# Nanobody edits against the core-binding domain of a XerD-like recombinase

A lysine stands out among the helical leucines at this site on the core-binding domain of the XerD-like tyrosine recombinase from Streptococcus pyogenes. The binder is a 124-residue nanobody, and numbering runs sequentially along each chain. All structures and binding outcomes described here are predicted rather than measured.

Target sequence: MKSYIEPFIASKALSQNSQKAYRYDLQQFCQLVGERVNQDKLLLYQNSIANLSLSAKKRKLSTANQFLYYLY

Starting nanobody: DVQLVESGGGLVQPGGSLRLSCAASGFTGLISDMGWFRQAPGKEREFIGAINTRSGSTYYAVSEKGRFTISRDNSKNTLYLQMNSLRPEDTAVYYCAASLVDLSDFRAEDFDYWGQGTLVTVSS

Structure prediction before any mutation:
Amino acid sequence: MKSYIEPFIASKALSQNSQKAYRYDLQQFCQLVGERVNQDKLLLYQNSIANLSLSAKKRKLSTANQFLYYLY
Amino acid sequence: DVQLVESGGGLVQPGGSLRLSCAASGFTGLISDMGWFRQAPGKEREFIGAINTRSGSTYYAVSEKGRFTISRDNSKNTLYLQMNSLRPEDTAVYYCAASLVDLSDFRAEDFDYWGQGTLVTVSS
């Protein structure tokens, strides 16, 4: 999964600041979820960000969802 | 991304029943809540109810008085709304919605994905 982060970011028309944010968020996501996604791993990720603000959680989950859609 | 498509709307007589479906496509594994809203002509969107995709817990607006039931088929990523004892005031466009986060207040502005709606008309 980590090897697809840079191809995914390249596939988006993102500003440099957005690319940095996407890269940071997806590196954290892949660290926790590993190479194969499943529901237990997705729940672990959701729990790991549960204390963030609503807007921060929505941003991180939107980025992760876009990445997973790109992969599958 | 996530795409929601409602179906099952139509014309029904007062006292009748109708089952609406919402098919979710795209990557849906991060959806935490799904719900139903409706909008009658000249009114704001009104929350009907929601279901949590992990626990299966359901939440209903107080105004529903137990006539509507929300359920979900996990294997098909499909949300249902069973409507019984329909009245003319239930006439509205019905919308399916989904949120990436668990919600405590089910405000329309907090849902991330929306269907285009299906029309329900209750008239003799």
């Amino acid at each position: 999964m980590k090897s697809y982060i840079e191809p995914f970011i390249a596939s988006k028309a993102l500003s440099q600041n957005s690319q940095k944010a996407y890269r940071y968020d997806l590196q954290q996501f892949c660290q926790l979820v590993g190479e194969r996604v499943n529901q237990d791993k997705l729940l672990l990720y959701q729990n790991s960000i549960a204390n963030l603000s609503l807007s921060a959680k929505k941003r991180k989950l939107s980025t992760a969802n876009q990445f997973l859609y790109y992969l599958y | 991304d996530v795409q929601l498509v409602e179906s099952g709307g139509g014309l029904v007589q007062p006292g009748g029943s109708l089952r609406l479906s919402c098919a979710a496509s795209g990557f849906t594994g991060l959806i935490s809540d799904m719900g139903w809203f409706r909008q009658a002509p000249g009114k704001e969107r009104e929350f009907i109810g929601a279901i949590n995709t992990r626990s299966g817990s359901t939440y209903y607006a107080v105004s529903e008085k137990g006539r509507f039931t929300i359920s979900r088929d996990n294997s098909k990523n499909t949300l249902y709304l069973q409507m019984n004892s329909l009245r003319p005031e239930d006439t509205a466009v019905y919308y399916c919605a989904a949120s990436l986060v668990d919600l405590s207040d089910f405000r329309a502005e907090d849902f991330d994905y929306w269907g285009q709606g299906t029309l329900v008309t209750v008239s003799s």

In the starting model that lysine, target Lys58, meets Val101, Asp110 and Asp112 of the binder's CDR3, while binder Leu100 rests on target Leu61 and Ser62. The binder also contributes Phe27 and Leu30 from CDR1 and Arg54 from CDR2. Each round edits the running best, initially the starting design.

## Round 1: leucine 30 to phenylalanine

Binder Leu30 in CDR1 lies against target Leu42, Gln46, Leu61, Ala64 and Asn65, with a backbone hydrogen bond to Gln46. Phenylalanine is predicted to leave the binder about as potent as the running best.

The ring keeps those packing partners and adds target Tyr45, but the hydrogen bond is lost. The site seems to accept a larger hydrophobic group without net gain, and the edit is not kept.

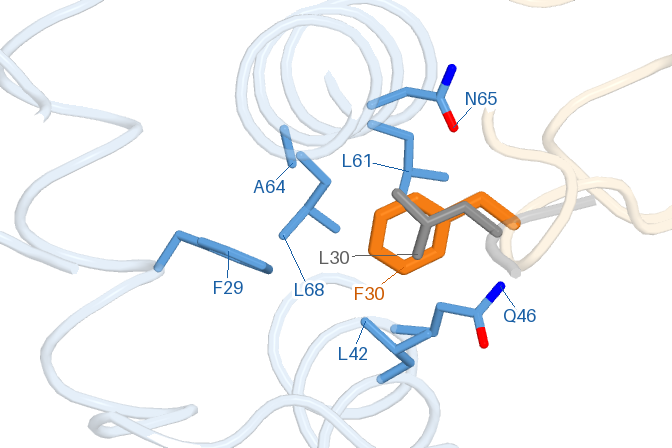
Leucine 30 to phenylalanine, with the old side chain gray, the new one orange and target residues, including Leu42, Gln46 and Leu61, blue. Here and below, any dashes link polar atoms that lie close in one sampled model; some don't hold up in repeat predictions, and the text doesn't count them.

## Round 2: leucine 30 to phenylalanine and aspartate 110 to tyrosine

The same Leu30 edit is paired with one at CDR3 Asp110, which has a backbone hydrogen bond to target Lys58. The pair is predicted to be detrimental to binding relative to the running best and is dropped.

Tyr110 retains that bond and touches target Leu54, while Phe30 now also reaches target Phe29 and Leu68. Since Phe30 alone is neutral, the cost probably comes from Tyr110 or the combination, perhaps through loss of negative charge near the lysine.

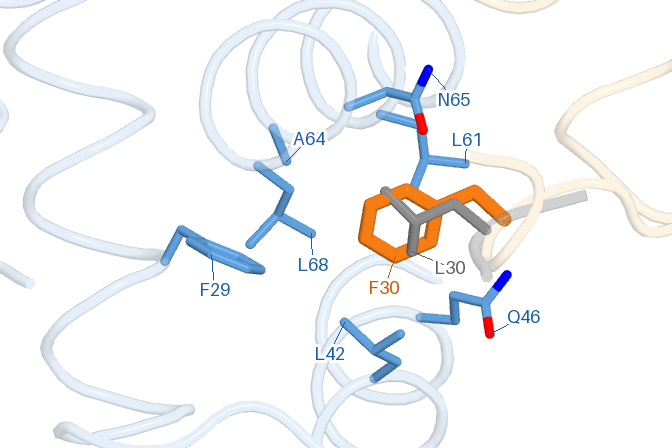
Leucine 30 to phenylalanine among target residues including Phe29, Leu42, Gln46 and Leu68.

## Round 3: threonine 28 to leucine and aspartate 112 to threonine

Thr28 in CDR1 has no consistent target contact, whereas Asp112 in CDR3 forms a salt bridge with target Lys58. Following these edits, the modelled complex is more stable, and both enter the running best.

Neither new residue holds a target contact. Binder Asp110 trades its backbone hydrogen bond for a salt bridge to Lys58, binder Glu109 gains a backbone bond to that lysine, and binder Leu100 reaches target Asn65. This rearrangement may underlie the gain, but neither edit can be credited alone.

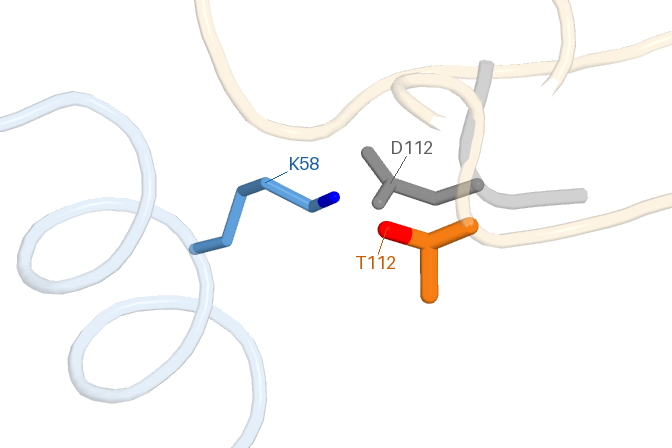
Aspartate 112 to threonine beside target Lys58.

## Round 4: glycine 26 to isoleucine and leucine 30 to threonine

In CDR1, Gly26 grazes target Tyr69, and Leu30 sits against target Leu42, Gln46, Ala64 and Asn65. The edits are expected to render the binder far less potent than the running best and are discarded.

No reliable binding arrangement emerges. Threonine may be too small and polar for the leucine's site, although replacing a flexible glycine could also disturb the loop.

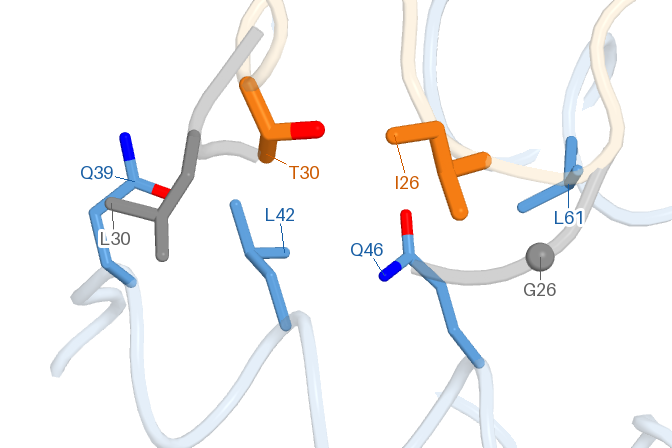
Glycine 26 to isoleucine and leucine 30 to threonine, with the old binder overlaid on the new pose near target Gln39, Leu42, Gln46 and Leu61.

## Round 5: glutamate 109 to glycine

Glu109 in CDR3 has a backbone hydrogen bond to target Lys58. By prediction, glycine is likely neutral for binding, and the running best stands.

Gly109 preserves the bond, which suggests that the glutamate side chain is dispensable. The salt bridge from binder Asp110 disappears without evident cost.

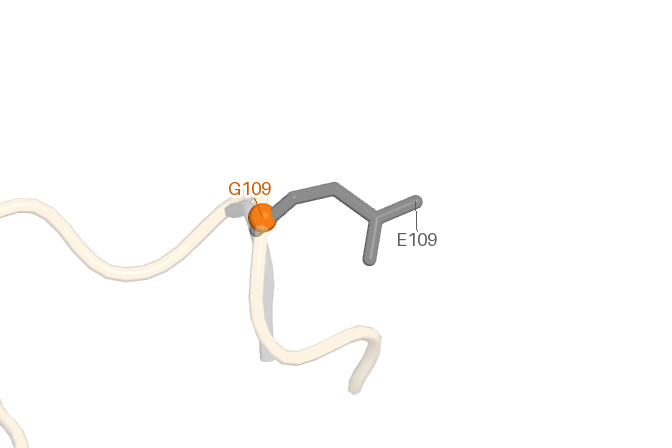
Glutamate 109 to glycine, with no target residue near enough to draw.

## Round 6: valine 101 to serine

Val101 in CDR3 nestles against target Leu54, Lys57 and Lys58. With serine, the computed complex is far less stable than that of the running best, so valine stays.

The binder can no longer be placed with confidence. Valine probably covers the target leucine and the hydrocarbon stems of the lysines, a role that a small hydroxyl side chain fills poorly.

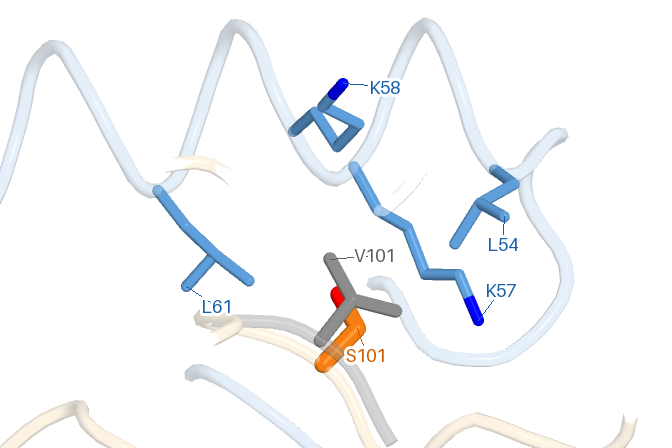
Valine 101 to serine with target Leu54, Lys57, Lys58 and Leu61.

## Round 7: glycine 29 to leucine

Gly29 in CDR1 only brushes target Gln39 and Leu42. Leucine is predicted to leave potency about level with the running best and is not adopted.

Leu29 packs against both residues, and binder Leu103 reaches target Leu54. However, binder Phe27 loses target Leu42, and binder Leu30 loses its backbone bond to target Gln46, so gains and losses may cancel.

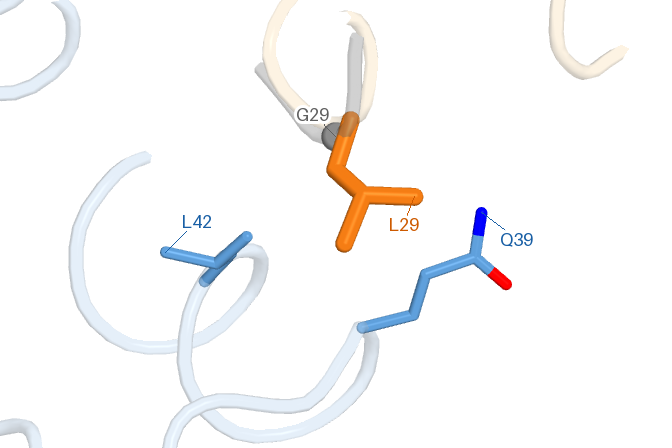
Glycine 29 to leucine next to target Gln39 and Leu42.

## Round 8: aspartate 33 to tyrosine

Asp33 in CDR1 makes no lasting contact with the target. Tyrosine is expected to be neutral for binding, leaving the running best unchanged.

Tyr33 also finds no steady partner, which may explain the tolerance. Elsewhere, binder Arg54 gains a salt bridge to target Asp40, while binder Asp110 loses its bridge and binder Phe27 its packing with target Asn65.

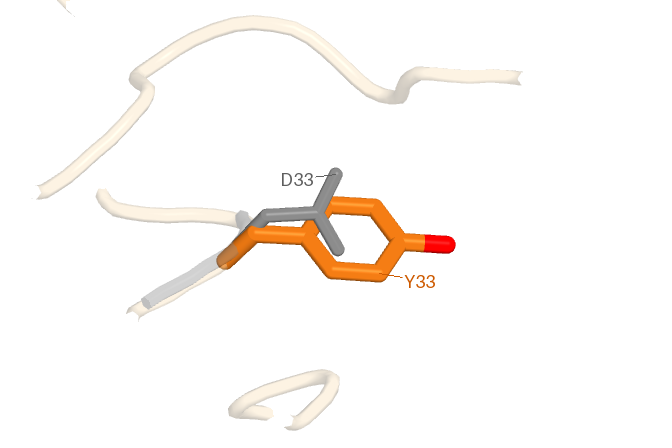
Aspartate 33 to tyrosine, with no target residue within drawing range.

## Round 9: leucine 30 to asparagine

Binder Leu30 contacts target Leu42, Gln46, Ala64 and Asn65. Following the edit to asparagine, the predicted complex is far less stable, and the running best is retained.

The binder adopts a different pose in which Asn30 has no persistent target contact. Asparagine is close to leucine in size, so lost hydrophobic character is the likelier cause.

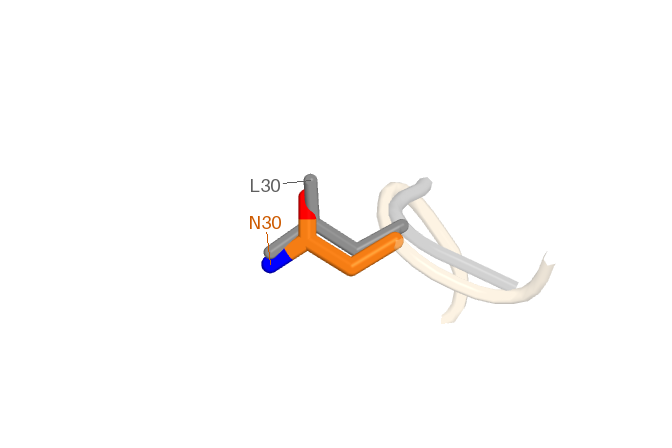
Leucine 30 to asparagine, with the old binder overlaid on the new pose and no target residue close enough to show.

## Round 10: valine 101 to glutamine and aspartate 110 to methionine

In CDR3, Val101 touches target Leu54, Lys57 and Lys58, while Asp110 touches the same leucine and pairs with the charge of Lys58. The edits are predicted to render the binder far less potent than the running best, and neither is kept.

The model settles on no dependable pose. A polar residue at 101 may be responsible, as with serine, but the effect of Met110 cannot be separated.

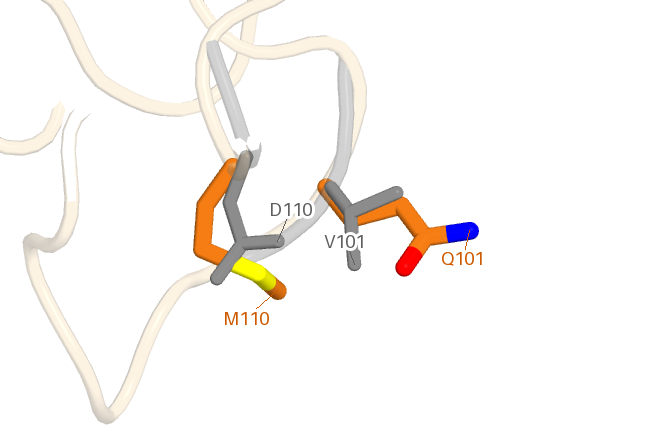
Valine 101 to glutamine and aspartate 110 to methionine, with the old binder overlaid on the new pose and no target residue in range.

## Round 11: valine 101 to tyrosine

Binder Val101, seated on target Leu54, Lys57 and Lys58, now becomes aromatic. Modelling indicates that this is likely detrimental to binding relative to the running best, so it is set aside.

Tyr101 keeps those partners and adds target Leu61. Binder Leu100 gains a backbone bond to target Gln46 but leaves target Ser62, binder Phe27 stops packing against target Asn65, and the Asp110 salt bridge breaks. The ring seems to preserve local packing while its bulk displaces other parts of the interface.

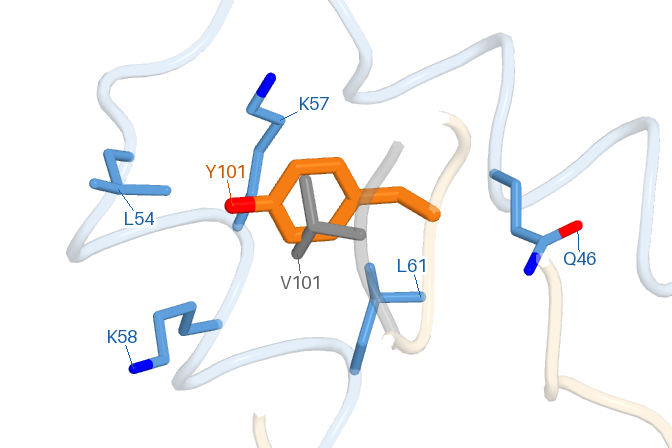
Valine 101 to tyrosine with target Gln46, Leu54, Lys57, Lys58 and Leu61.

## Round 12: asparagine 52 to arginine

Asn52 in CDR2 has no regular partner on the target. Following the edit, the complex is computed to be more stable, and this design becomes the running best.

Arg52 likewise makes no steady contact, so the contacts do not explain the gain.

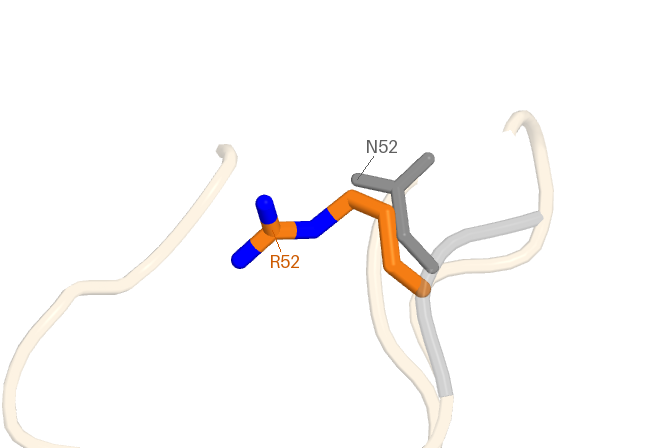
Asparagine 52 to arginine, with no target residue near enough to appear.

## Round 13: arginine 54 to serine

Binder Arg54 in CDR2 leans on target Leu43 and hydrogen-bonds to target Gln46. Serine may render the binder slightly less potent than the running best, by prediction, and is not carried forward.

Ser54 loses both contacts, and binder Leu30 loses its backbone bond. Binder Phe27, Gly29 and Leu30 gain contacts with target Tyr72, Gln39 and Leu61, respectively, which may soften the loss.

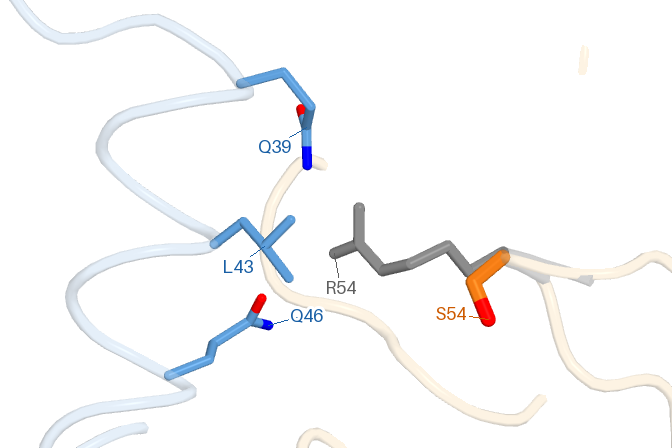
Arginine 54 to serine near target Gln39, Leu43 and Gln46.

## Round 14: leucine 30 to serine

In the running best, binder Leu30 lies among target Leu42, Gln46, Ala64, Asn65 and Leu68. Serine is predicted to be strongly detrimental to binding, and leucine remains.

The binder's placement becomes uncertain. Together with the threonine and asparagine designs and the tolerated phenylalanine, this suggests a need for a sizeable nonpolar side chain.

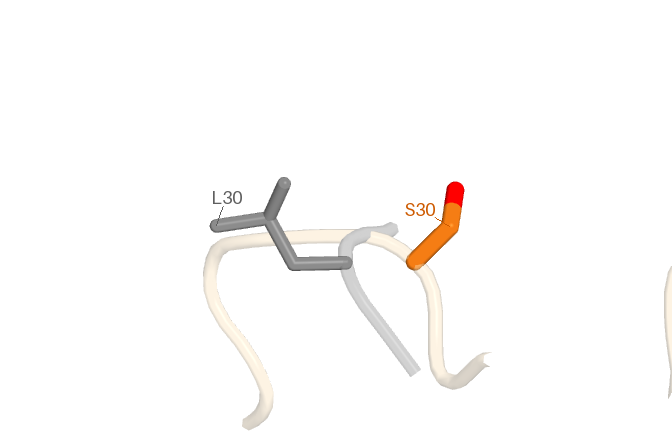
Leucine 30 to serine, with the old binder overlaid on the new pose and no target residue close enough to draw.

## Round 15: serine 104 to glycine

Ser104 in CDR3 does not consistently touch the target. With glycine, the modelled complex is about as stable as that of the running best, which stays in place.

Gly104 is similarly unengaged, so this side chain probably matters little. Binder Arg54 loses its hydrogen bond to target Gln46, and binder Leu100 its contact with target Ser62, without apparent penalty.

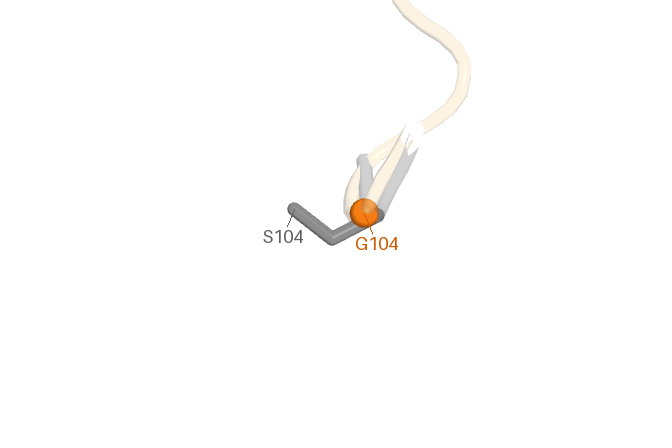
Serine 104 to glycine, with no target residue within drawing distance.

## Round 16: phenylalanine 27 to tyrosine

Phe27 in CDR1 rests against target Leu42, Asn65, Leu68 and Tyr69, with a backbone hydrogen bond to Asn65. Tyrosine is predicted to render the binder more potent than the running best and is kept.

Tyr27 retains all these contacts and adds target Tyr72. The hydroxyl probably extends the ring's reach without disturbing its fit, although no new hydrogen bond appears.

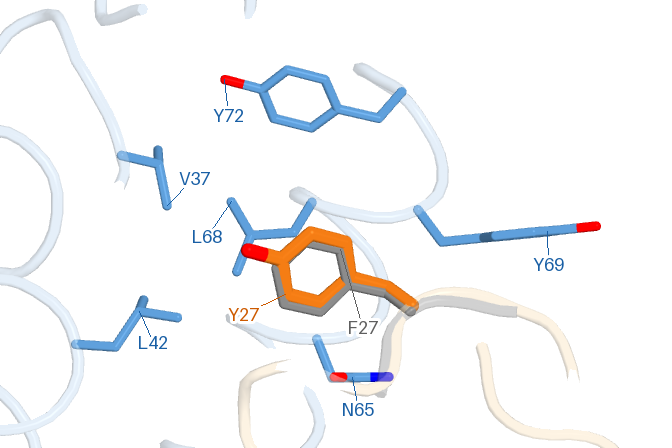
Phenylalanine 27 to tyrosine with target Val37, Leu42, Asn65, Leu68, Tyr69 and Tyr72.

## The final design and the target's preferences

The overall best design carries phenylalanine 27 to tyrosine, threonine 28 to leucine, asparagine 52 to arginine and aspartate 112 to threonine. It is predicted to bind far better than the start, with a confidently modelled interface.

Final nanobody: DVQLVESGGGLVQPGGSLRLSCAASGYLGLISDMGWFRQAPGKEREFIGAIRTRSGSTYYAVSEKGRFTISRDNSKNTLYLQMNSLRPEDTAVYYCAASLVDLSDFRAEDFTYWGQGTLVTVSS

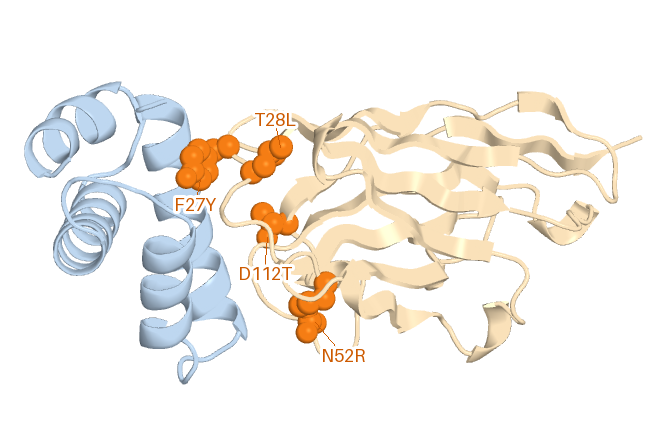
The whole final complex, with the target pale blue, the binder pale orange and side chains that differ from the start as orange spheres.

The predictions favor hydrophobic anchors on the target's helices. Binder position 27 suits an aromatic ring, preferably tyrosine, against target Leu42, Leu68, Tyr69 and Tyr72. Position 30 calls for leucine or phenylalanine beside target Leu42 and Ala64. Position 101 does best with compact, nonpolar valine against target Leu54, Lys57 and Lys58, flanked in the final model by binder Leu100 and Leu103.

Around these anchors, the predictions slightly favor arginine over serine at binder position 54, next to target Leu43. They also favor binder Arg52 and the Leu28 and Thr112 pair, though none steadily touches the target. Target Lys58 takes a backbone hydrogen bond from binder position 109, while a salt bridge to it appears optional. The models argue most strongly against polar, nonaromatic residues at 30 or 101, and also against a bulky tyrosine at 101 or pairing Tyr110 with Phe30.